Interviewer: This site on DprA-like DNA processing chain A, from Herpetosiphon, mixes greasy side chains with charged and polar ones across helices, strands and loops. How does a minibinder cover the first kind while accommodating the second?

The target is: MQPETMDRVRVVIAGAVRWTDAGAIQRTLAEFPSTTIVFHGDSPGCDRLAGQVANAMGLTVVPMKKSRADALQYPGEAWKGLNARMLACGADYVLIFHPNIEASHGSKHLAEQAQAAAIPVQIITGTVPVESRSEA

The starting binder, 92 residues long, is: MKLKKVFKFLKKNSPFRKKHPEFFKKYEKPIEEFILKQGPSSLLDEDLSEKLFEKFVKKYPELDKKEKKVLKVYLFEVADWYILFIDKDLLQ

This is the structural model for those sequences.
């Protein structure tokens, strides 16, 4: 990682495979600086939609698929390796778009690991609009 | 240059590396030197990373079964992060 990228806000996005609400993603990401770097797991649904939305907003997008190293290190649980790699990029925030994370091993694990690392986690279920920040 | 940044990053940030301190104390520098001599193109896909693993094992026949498993995971981890550094530069 280069020193210049360490000064930019880093957001990890995860969520439901069936997430379709691009507006919720856009409204949430709109509260972050235009220099924000978005990391996601490149799974269908929320991950790919978030990449598309972030690209359209001019943000930097870094897809981080589950890898063979993840699968070798965590057989049957490669999401553990992916989540660790995404957080190791210096995550400042975690955004999870999921109607019920208790039903998702990967989203639940990410939230738990982020909380253990004192990284803010926001879970968006798609029923409550994100309130705008004051001018920032 | 990007490979050296990957090695530096992993020394600080790899939980897998931290789980295997005795292996990395002995083999980390030899592995880094080996990858650098083969060149970064050796990491660009799974087939090439597998061939890199086979070459290293041939050079170090004393590696036992557990050590070979650790080596293989680590080589794929290095490849993962190297590819990310390339993609990041291309996006910026």
């Amino acid at each position: 990682m280069q020193p210049e990228t360490m000064d930019r806000v880093r957001v990890v996005i995860a969520g439901a495979v069936r997430w379709t609400d691009a507006g919720a993603i856009q409204r949430t990401l709109a509260e972050f600086p235009s220099t924000t770097i978005v990391f996601h797991g490149d799974s269908p649904g929320c991950d790919r939609l978030a990449g598309q939305v972030a690209n359209a907003m001019g943000l930097t997008v870094v897809p981080m698929k589950k890898s063979r190293a993840d699968a070798l290190q965590y057989p049957g649980e490669a999401w553990k390796g992916l989540n660790a790699r995404m957080l190791a990029c210096g995550a400042d925030y975690v955004l999870i778009f999921h109607p019920n994370i208790e039903a998702s091993h990967g989203s639940k694990h990410l939230a738990e690991q982020a909380q253990a690392a004192a990284i803010p986690v926001q879970i968006i279920t798609g029923t409550v609009p994100v309130e705008s920040r004051s001018e920032a | 240059m990007k490979l050296k940044k990957v090695f530096k990053f992993l020394k600080k940030n790899s939980p897998f590396r931290k789980k295997h301190p005795e292996f990395f104390k002995k083999y980390e520098k030899p592995i880094e030197e080996f990858i650098l001599k083969q060149g970064p193109s050796s990491l660009l896909d799974e087939d090439l990373s597998e061939k890199l693993f086979e070459k290293f094992v041939k050079k170090y026949p004393e590696l036992d079964k557990k050590e070979k498993k650790v080596l293989k995971v680590y080589l794929f981890e290095v490849a993962d992060w190297y590819i990310l550094f390339i993609d990041k530069d291309l996006l910026q």

Designer: Much of the starting contact comes from the binder's sixth helix, which carries V73, F76, D80, W81 and L84. Every structure and outcome here is a computer prediction, not a measurement.

Interviewer: Each step changes the binder and is compared with the current lead. How does E77R change affinity?

Designer: It probably lowers it. Binder E77 only grazes target A69, and with arginine the model finds no reliable binding arrangement. Reversing the charge near target R68 and R85 may be unfavorable, but that is inference.

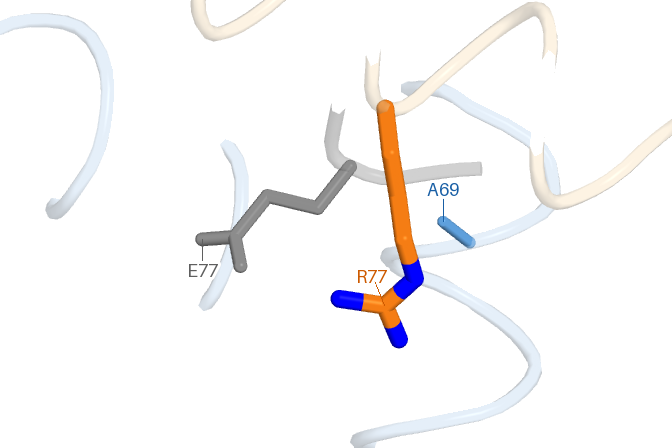
E77R near target A69, with the old side chain gray, the new one orange and target residues blue. Each close-up shows one of several predicted models, with close polar atoms joined by dashes; the discussion ignores those that don't recur across predictions.

Interviewer: What does K19I/Q92S do to affinity?

Designer: It lowers it, by prediction. Binder K19, in the second helix, brushes target Q73 and Y74, while loop residue Q92 has no lasting contact. The variant has no dependable placement, and such sparse contacts don't explain why.

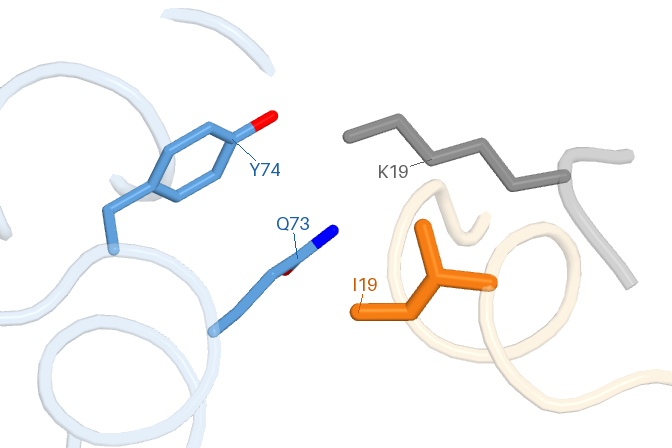
K19I beside target Q73 and Y74.

Interviewer: Does E46D improve complementarity?

Designer: Yes, predicted binding improves, making this the current lead. Binder E46, in the fifth helix, rests against target R68. Aspartate keeps the charge but is shorter and hardly reaches that arginine. The binder also shifts, so the gain may come from repositioning.

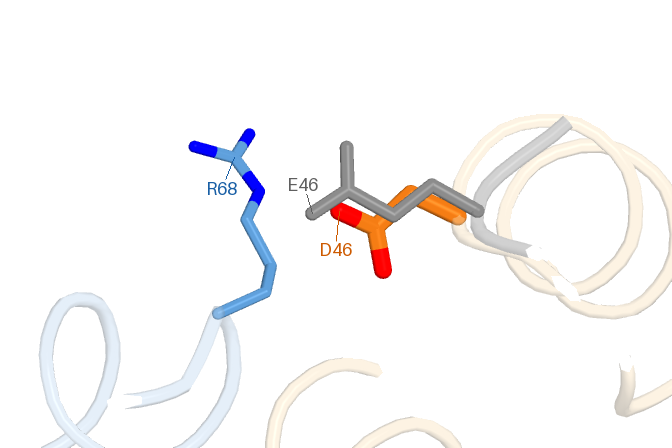
E46D beside target R68.

Interviewer: Would you keep V73N or drop it?

Designer: Drop it; predicted binding suffers badly. Binder V73 lies against target L72, and with asparagine no convincing complex forms. A polar amide is presumably a poor partner for leucine.

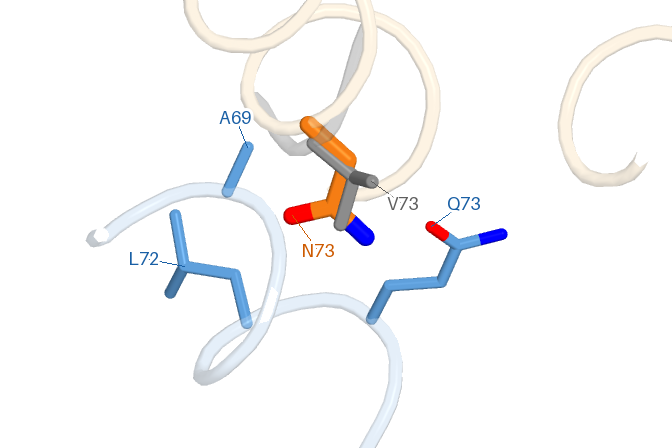
V73N with target A69, L72 and Q73.

Interviewer: Does L90F bind more tightly than the current lead?

Designer: No, predicted binding is weaker. Binder L90, in the terminal loop, sits on target strand residues F39 and V62. With phenylalanine the placement becomes uncertain, perhaps because this version of the binder cannot seat the larger ring.

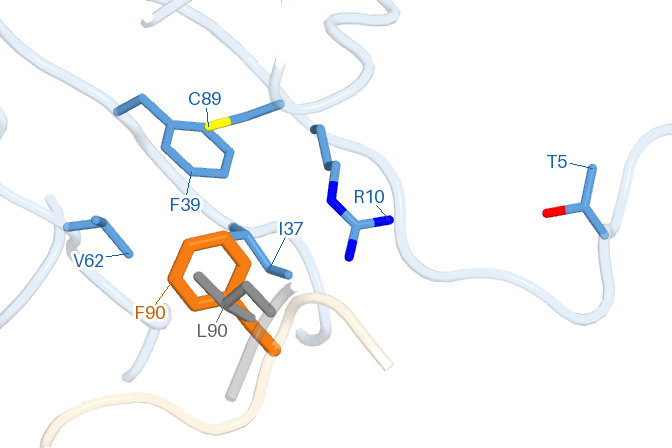
L90F with target I37, F39 and V62.

Interviewer: Verdict on D80N?

Designer: Strongly detrimental in the prediction. Binder D80 hydrogen-bonds to target S67, despite the like charge of target D70 nearby. Asparagine might seem to relieve that repulsion, yet it leaves no trustworthy complex. The negative charge itself appears to matter.

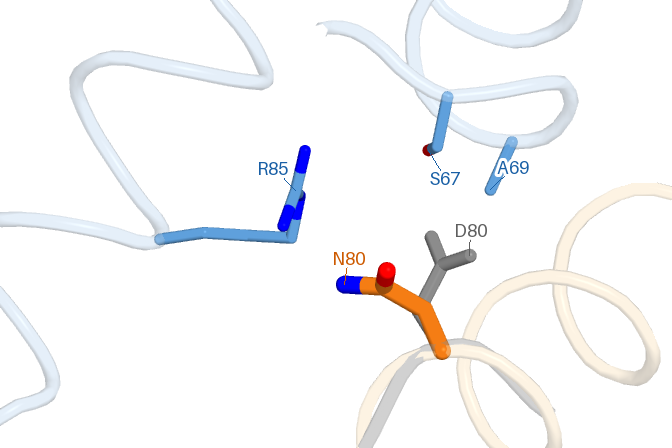
D80N laid onto the earlier design's pose, with target S67, A69 and R85.

Interviewer: How does F9M change affinity?

Designer: It probably lowers it a great deal. Binder F9, in the first helix, presses on target A88, and with methionine the binder has no settled position. Both are hydrophobic, so the ring's rigid shape may count, at the interface or within the binder's fold.

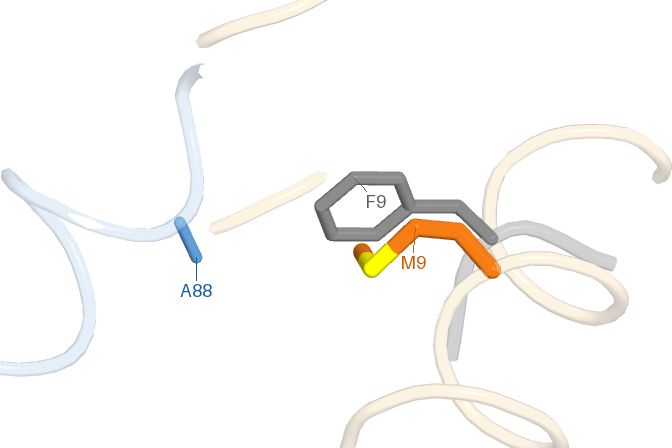
F9M beside target A88.

Interviewer: What does K88Y do to affinity?

Designer: It raises it in the model, so Y88 joins the current lead. This binder loop position contacts target V62 both before and after. An aromatic ring plausibly covers valine better than a flexible, charged lysine does.

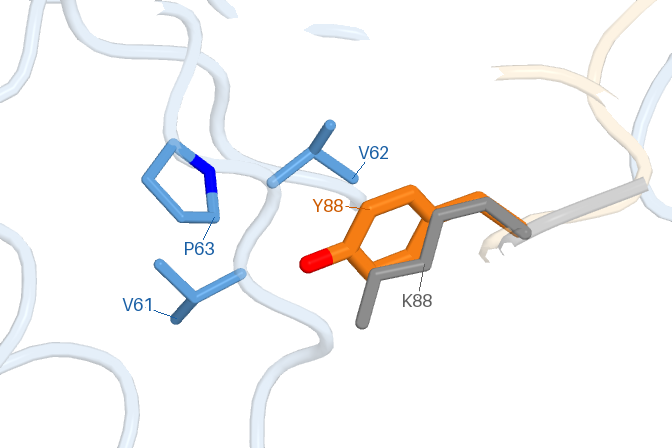
K88Y with target V61, V62 and P63.

Interviewer: Does W81E improve complementarity?

Designer: No, predicted binding worsens sharply. Binder W81 spreads across target R85, A88 and C89, and glutamate gives no credible arrangement. It could in principle pair with the arginine, but likely cannot replace the broad nonpolar face of tryptophan.

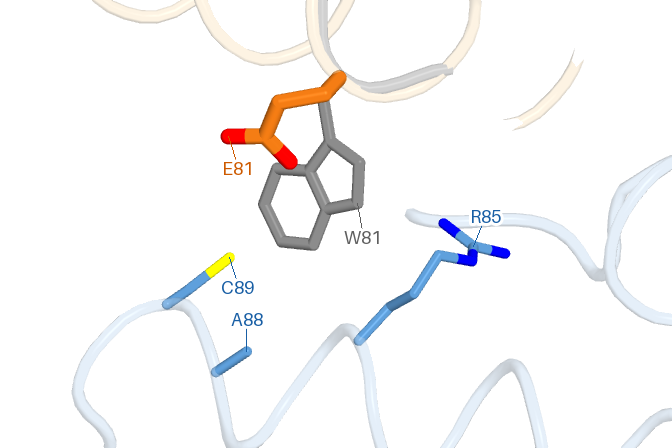
W81E laid onto the earlier design's pose, with target R85, A88 and C89.

Interviewer: Keep F16L or drop it?

Designer: Either way; predicted binding hardly shifts, and the current lead stands. Binder F16, in the second helix, leans on target Q73, while leucine only skims it. That ring seems dispensable.

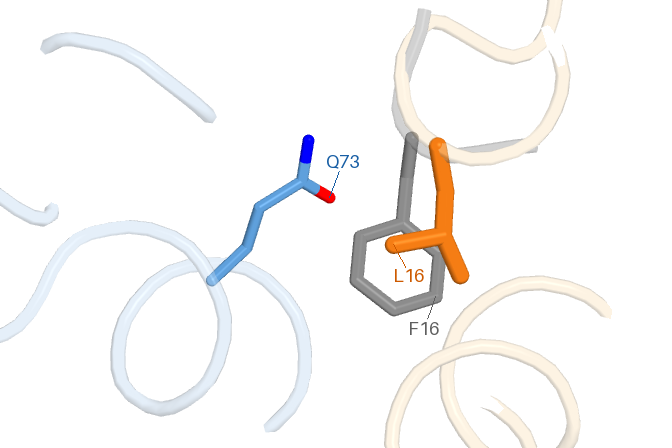
F16L beside target Q73.

Interviewer: Does L84Q bind more tightly than the current lead?

Designer: No, it is expected to bind far more weakly. Binder L84 nestles against target M64, and with glutamine the model cannot place the binder reliably. Putting an amide against methionine probably sacrifices a snug hydrophobic fit.

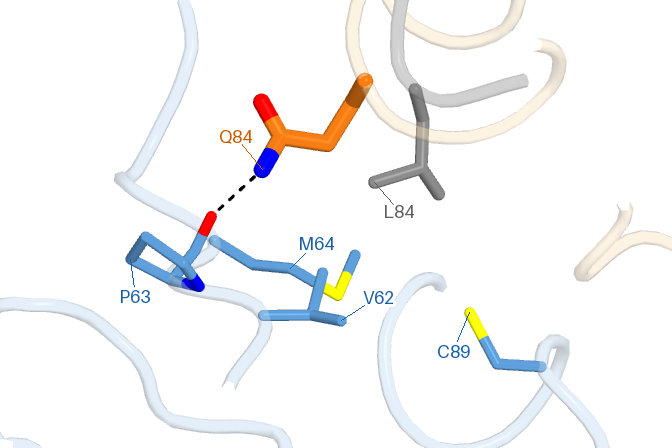
L84Q with target V62, P63, M64 and C89.

Interviewer: Verdict on K72R/F76W?

Designer: Heavily detrimental, as modelled. Binder K72 just reaches target L72, while binder F76 covers target R68, A69 and L72. The pair yields no dependable complex. Tryptophan may be too bulky, or arginine may sit badly near target R68; this step cannot separate them.

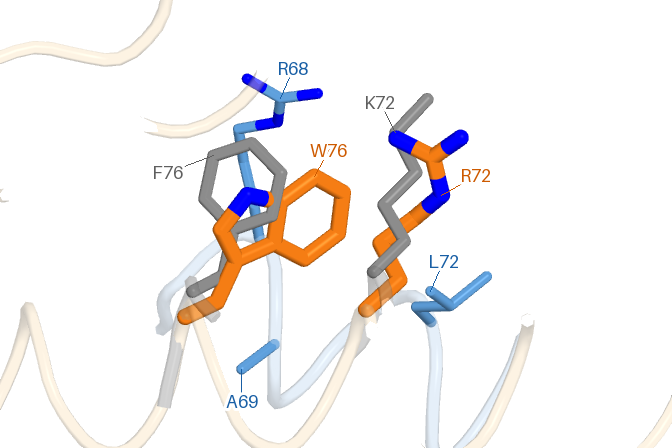
K72R/F76W with target R68, A69 and L72.

Interviewer: How does D89L change affinity?

Designer: It probably leaves it unchanged, so the current lead keeps D89. Either side chain at this binder loop position only brushes target T5. Added hydrophobicity seems to earn little without a surface to cover.

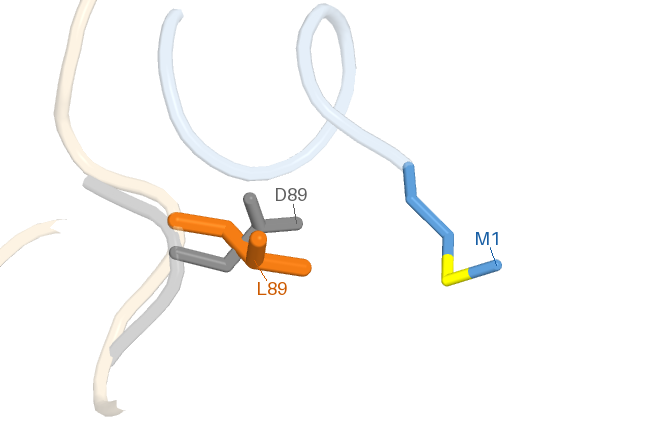
D89L with target M1.

Interviewer: What does F16L/V73I do to affinity?

Designer: It raises it, by prediction, and both changes enter the current lead. Binder L16 rests on target Q73, as F16 did. Binder I73 keeps valine's contact with target L72 and also reaches target Q73. F16L alone was neutral, which points to isoleucine's extra carbon, though the two may cooperate.

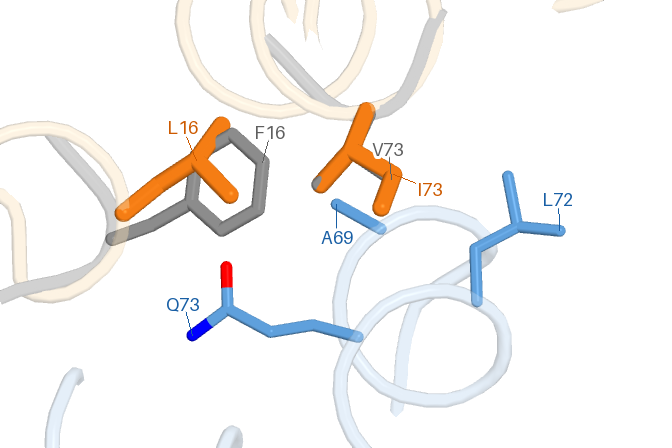
F16L/V73I with target A69, L72 and Q73.

Interviewer: Does W81Y/L84F improve complementarity?

Designer: No, computed binding is much worse. Binder W81 covers target R85, A88 and C89, and binder L84 meets target M64; the variant has no convincing placement. Tyrosine may cover too little, or phenylalanine may crowd its neighbors. Either way, hydrophobic character alone looks insufficient.

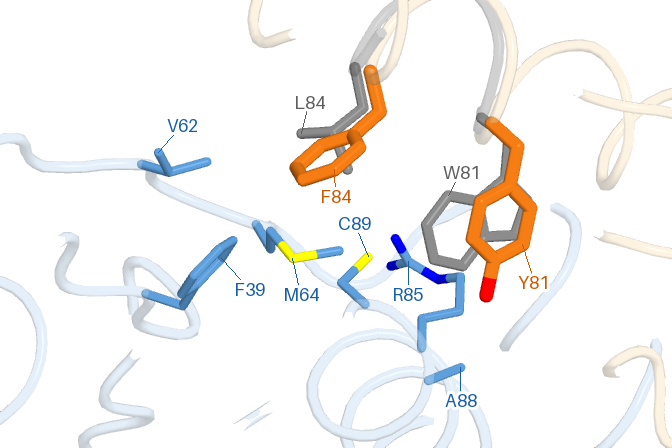
W81Y/L84F with target V62, M64, R85, A88 and C89.

Interviewer: Keep E77D/D80N or drop it?

Designer: Drop it; predicted binding falls steeply. Binder D77 grazes target A69, as E77 did, and now target R85 too. Binder N80 retains the hydrogen bond to target S67, but binder L84 loses its contact with target M64. D80N was very costly alone, so it is the likelier cause, and the hydrogen bond by itself seems not to be enough.

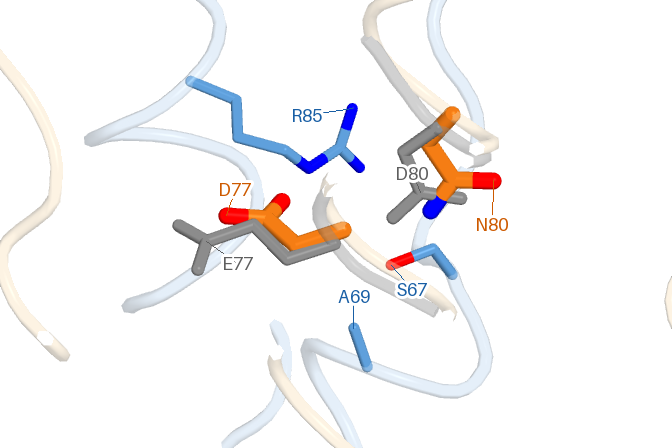
E77D/D80N with target S67, A69 and R85.

Interviewer: Does L90F, made on the present background, bind more tightly than the current lead?

Designer: Yes, it is predicted to bind more tightly and is carried forward. Binder L90 contacts target F39 and V62. F90 keeps V62 and reaches target I37 and T60, while binder L91 takes over target F39. The same change did harm before K88Y and F16L/V73I were present. Nearby Y88 may help the loop seat the ring, but no variant isolates that.

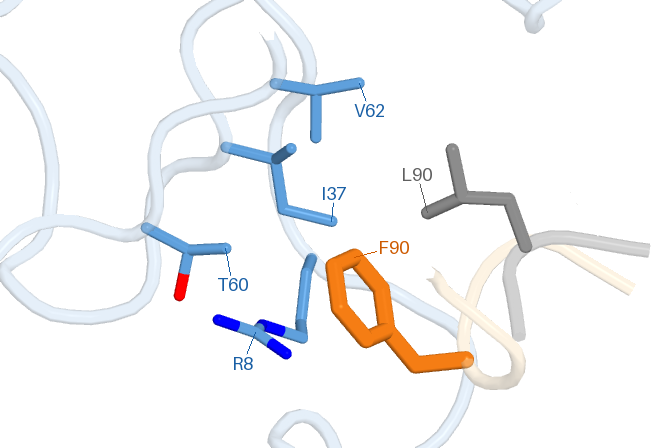
L90F with the old binder laid onto the new pose, showing target R8, I37, T60 and V62.

Interviewer: Which design comes out best overall?

Designer: The one carrying F16L/E46D/V73I/K88Y/L90F. Its modelled interface is confident, and its predicted binding is far better than that of the start.

Its sequence is: MKLKKVFKFLKKNSPLRKKHPEFFKKYEKPIEEFILKQGPSSLLDDDLSEKLFEKFVKKYPELDKKEKKVLKIYLFEVADWYILFIDYDFLQ

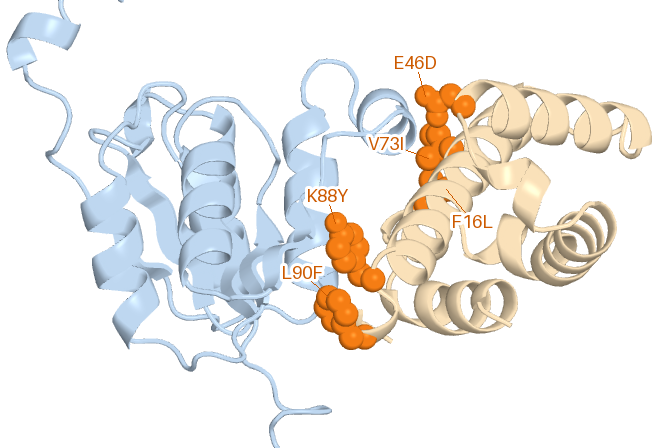
The whole final complex, with the target pale blue, the binder pale orange and side chains that differ from the start as orange spheres.

Interviewer: So what does this target want from a binder?

Designer: The predictions favor closely fitted nonpolar side chains along the target's helices and adjoining loop. Binder W81 covers target R85, A88 and C89, with binder F9 also on A88. Binder L84 meets target M64, binder F76 spans target R68, A69 and L72, and binder I73 reaches target L72 and Q73. Among these, binder position 80 favors aspartate, hydrogen-bonded to target S67.

On the target's strands, the predictions favor aromatic rings at binder positions 88 and 90, covering target V62, I37 and T60, with binder L91 on target F39. The ring at 90 helps only in the later background. At the margins, binder position 46 prefers aspartate to glutamate, while 16 and 89 tolerate leucine.

In the binder, the predictions argue against polar replacements at 73, 81 and 84, a neutral amide at 80, arginine at 77 and methionine at 9. They also disfavor the paired swaps K19I/Q92S, K72R/F76W and W81Y/L84F. The last two suggest that in the core of this interface, shape matters as well as chemical class.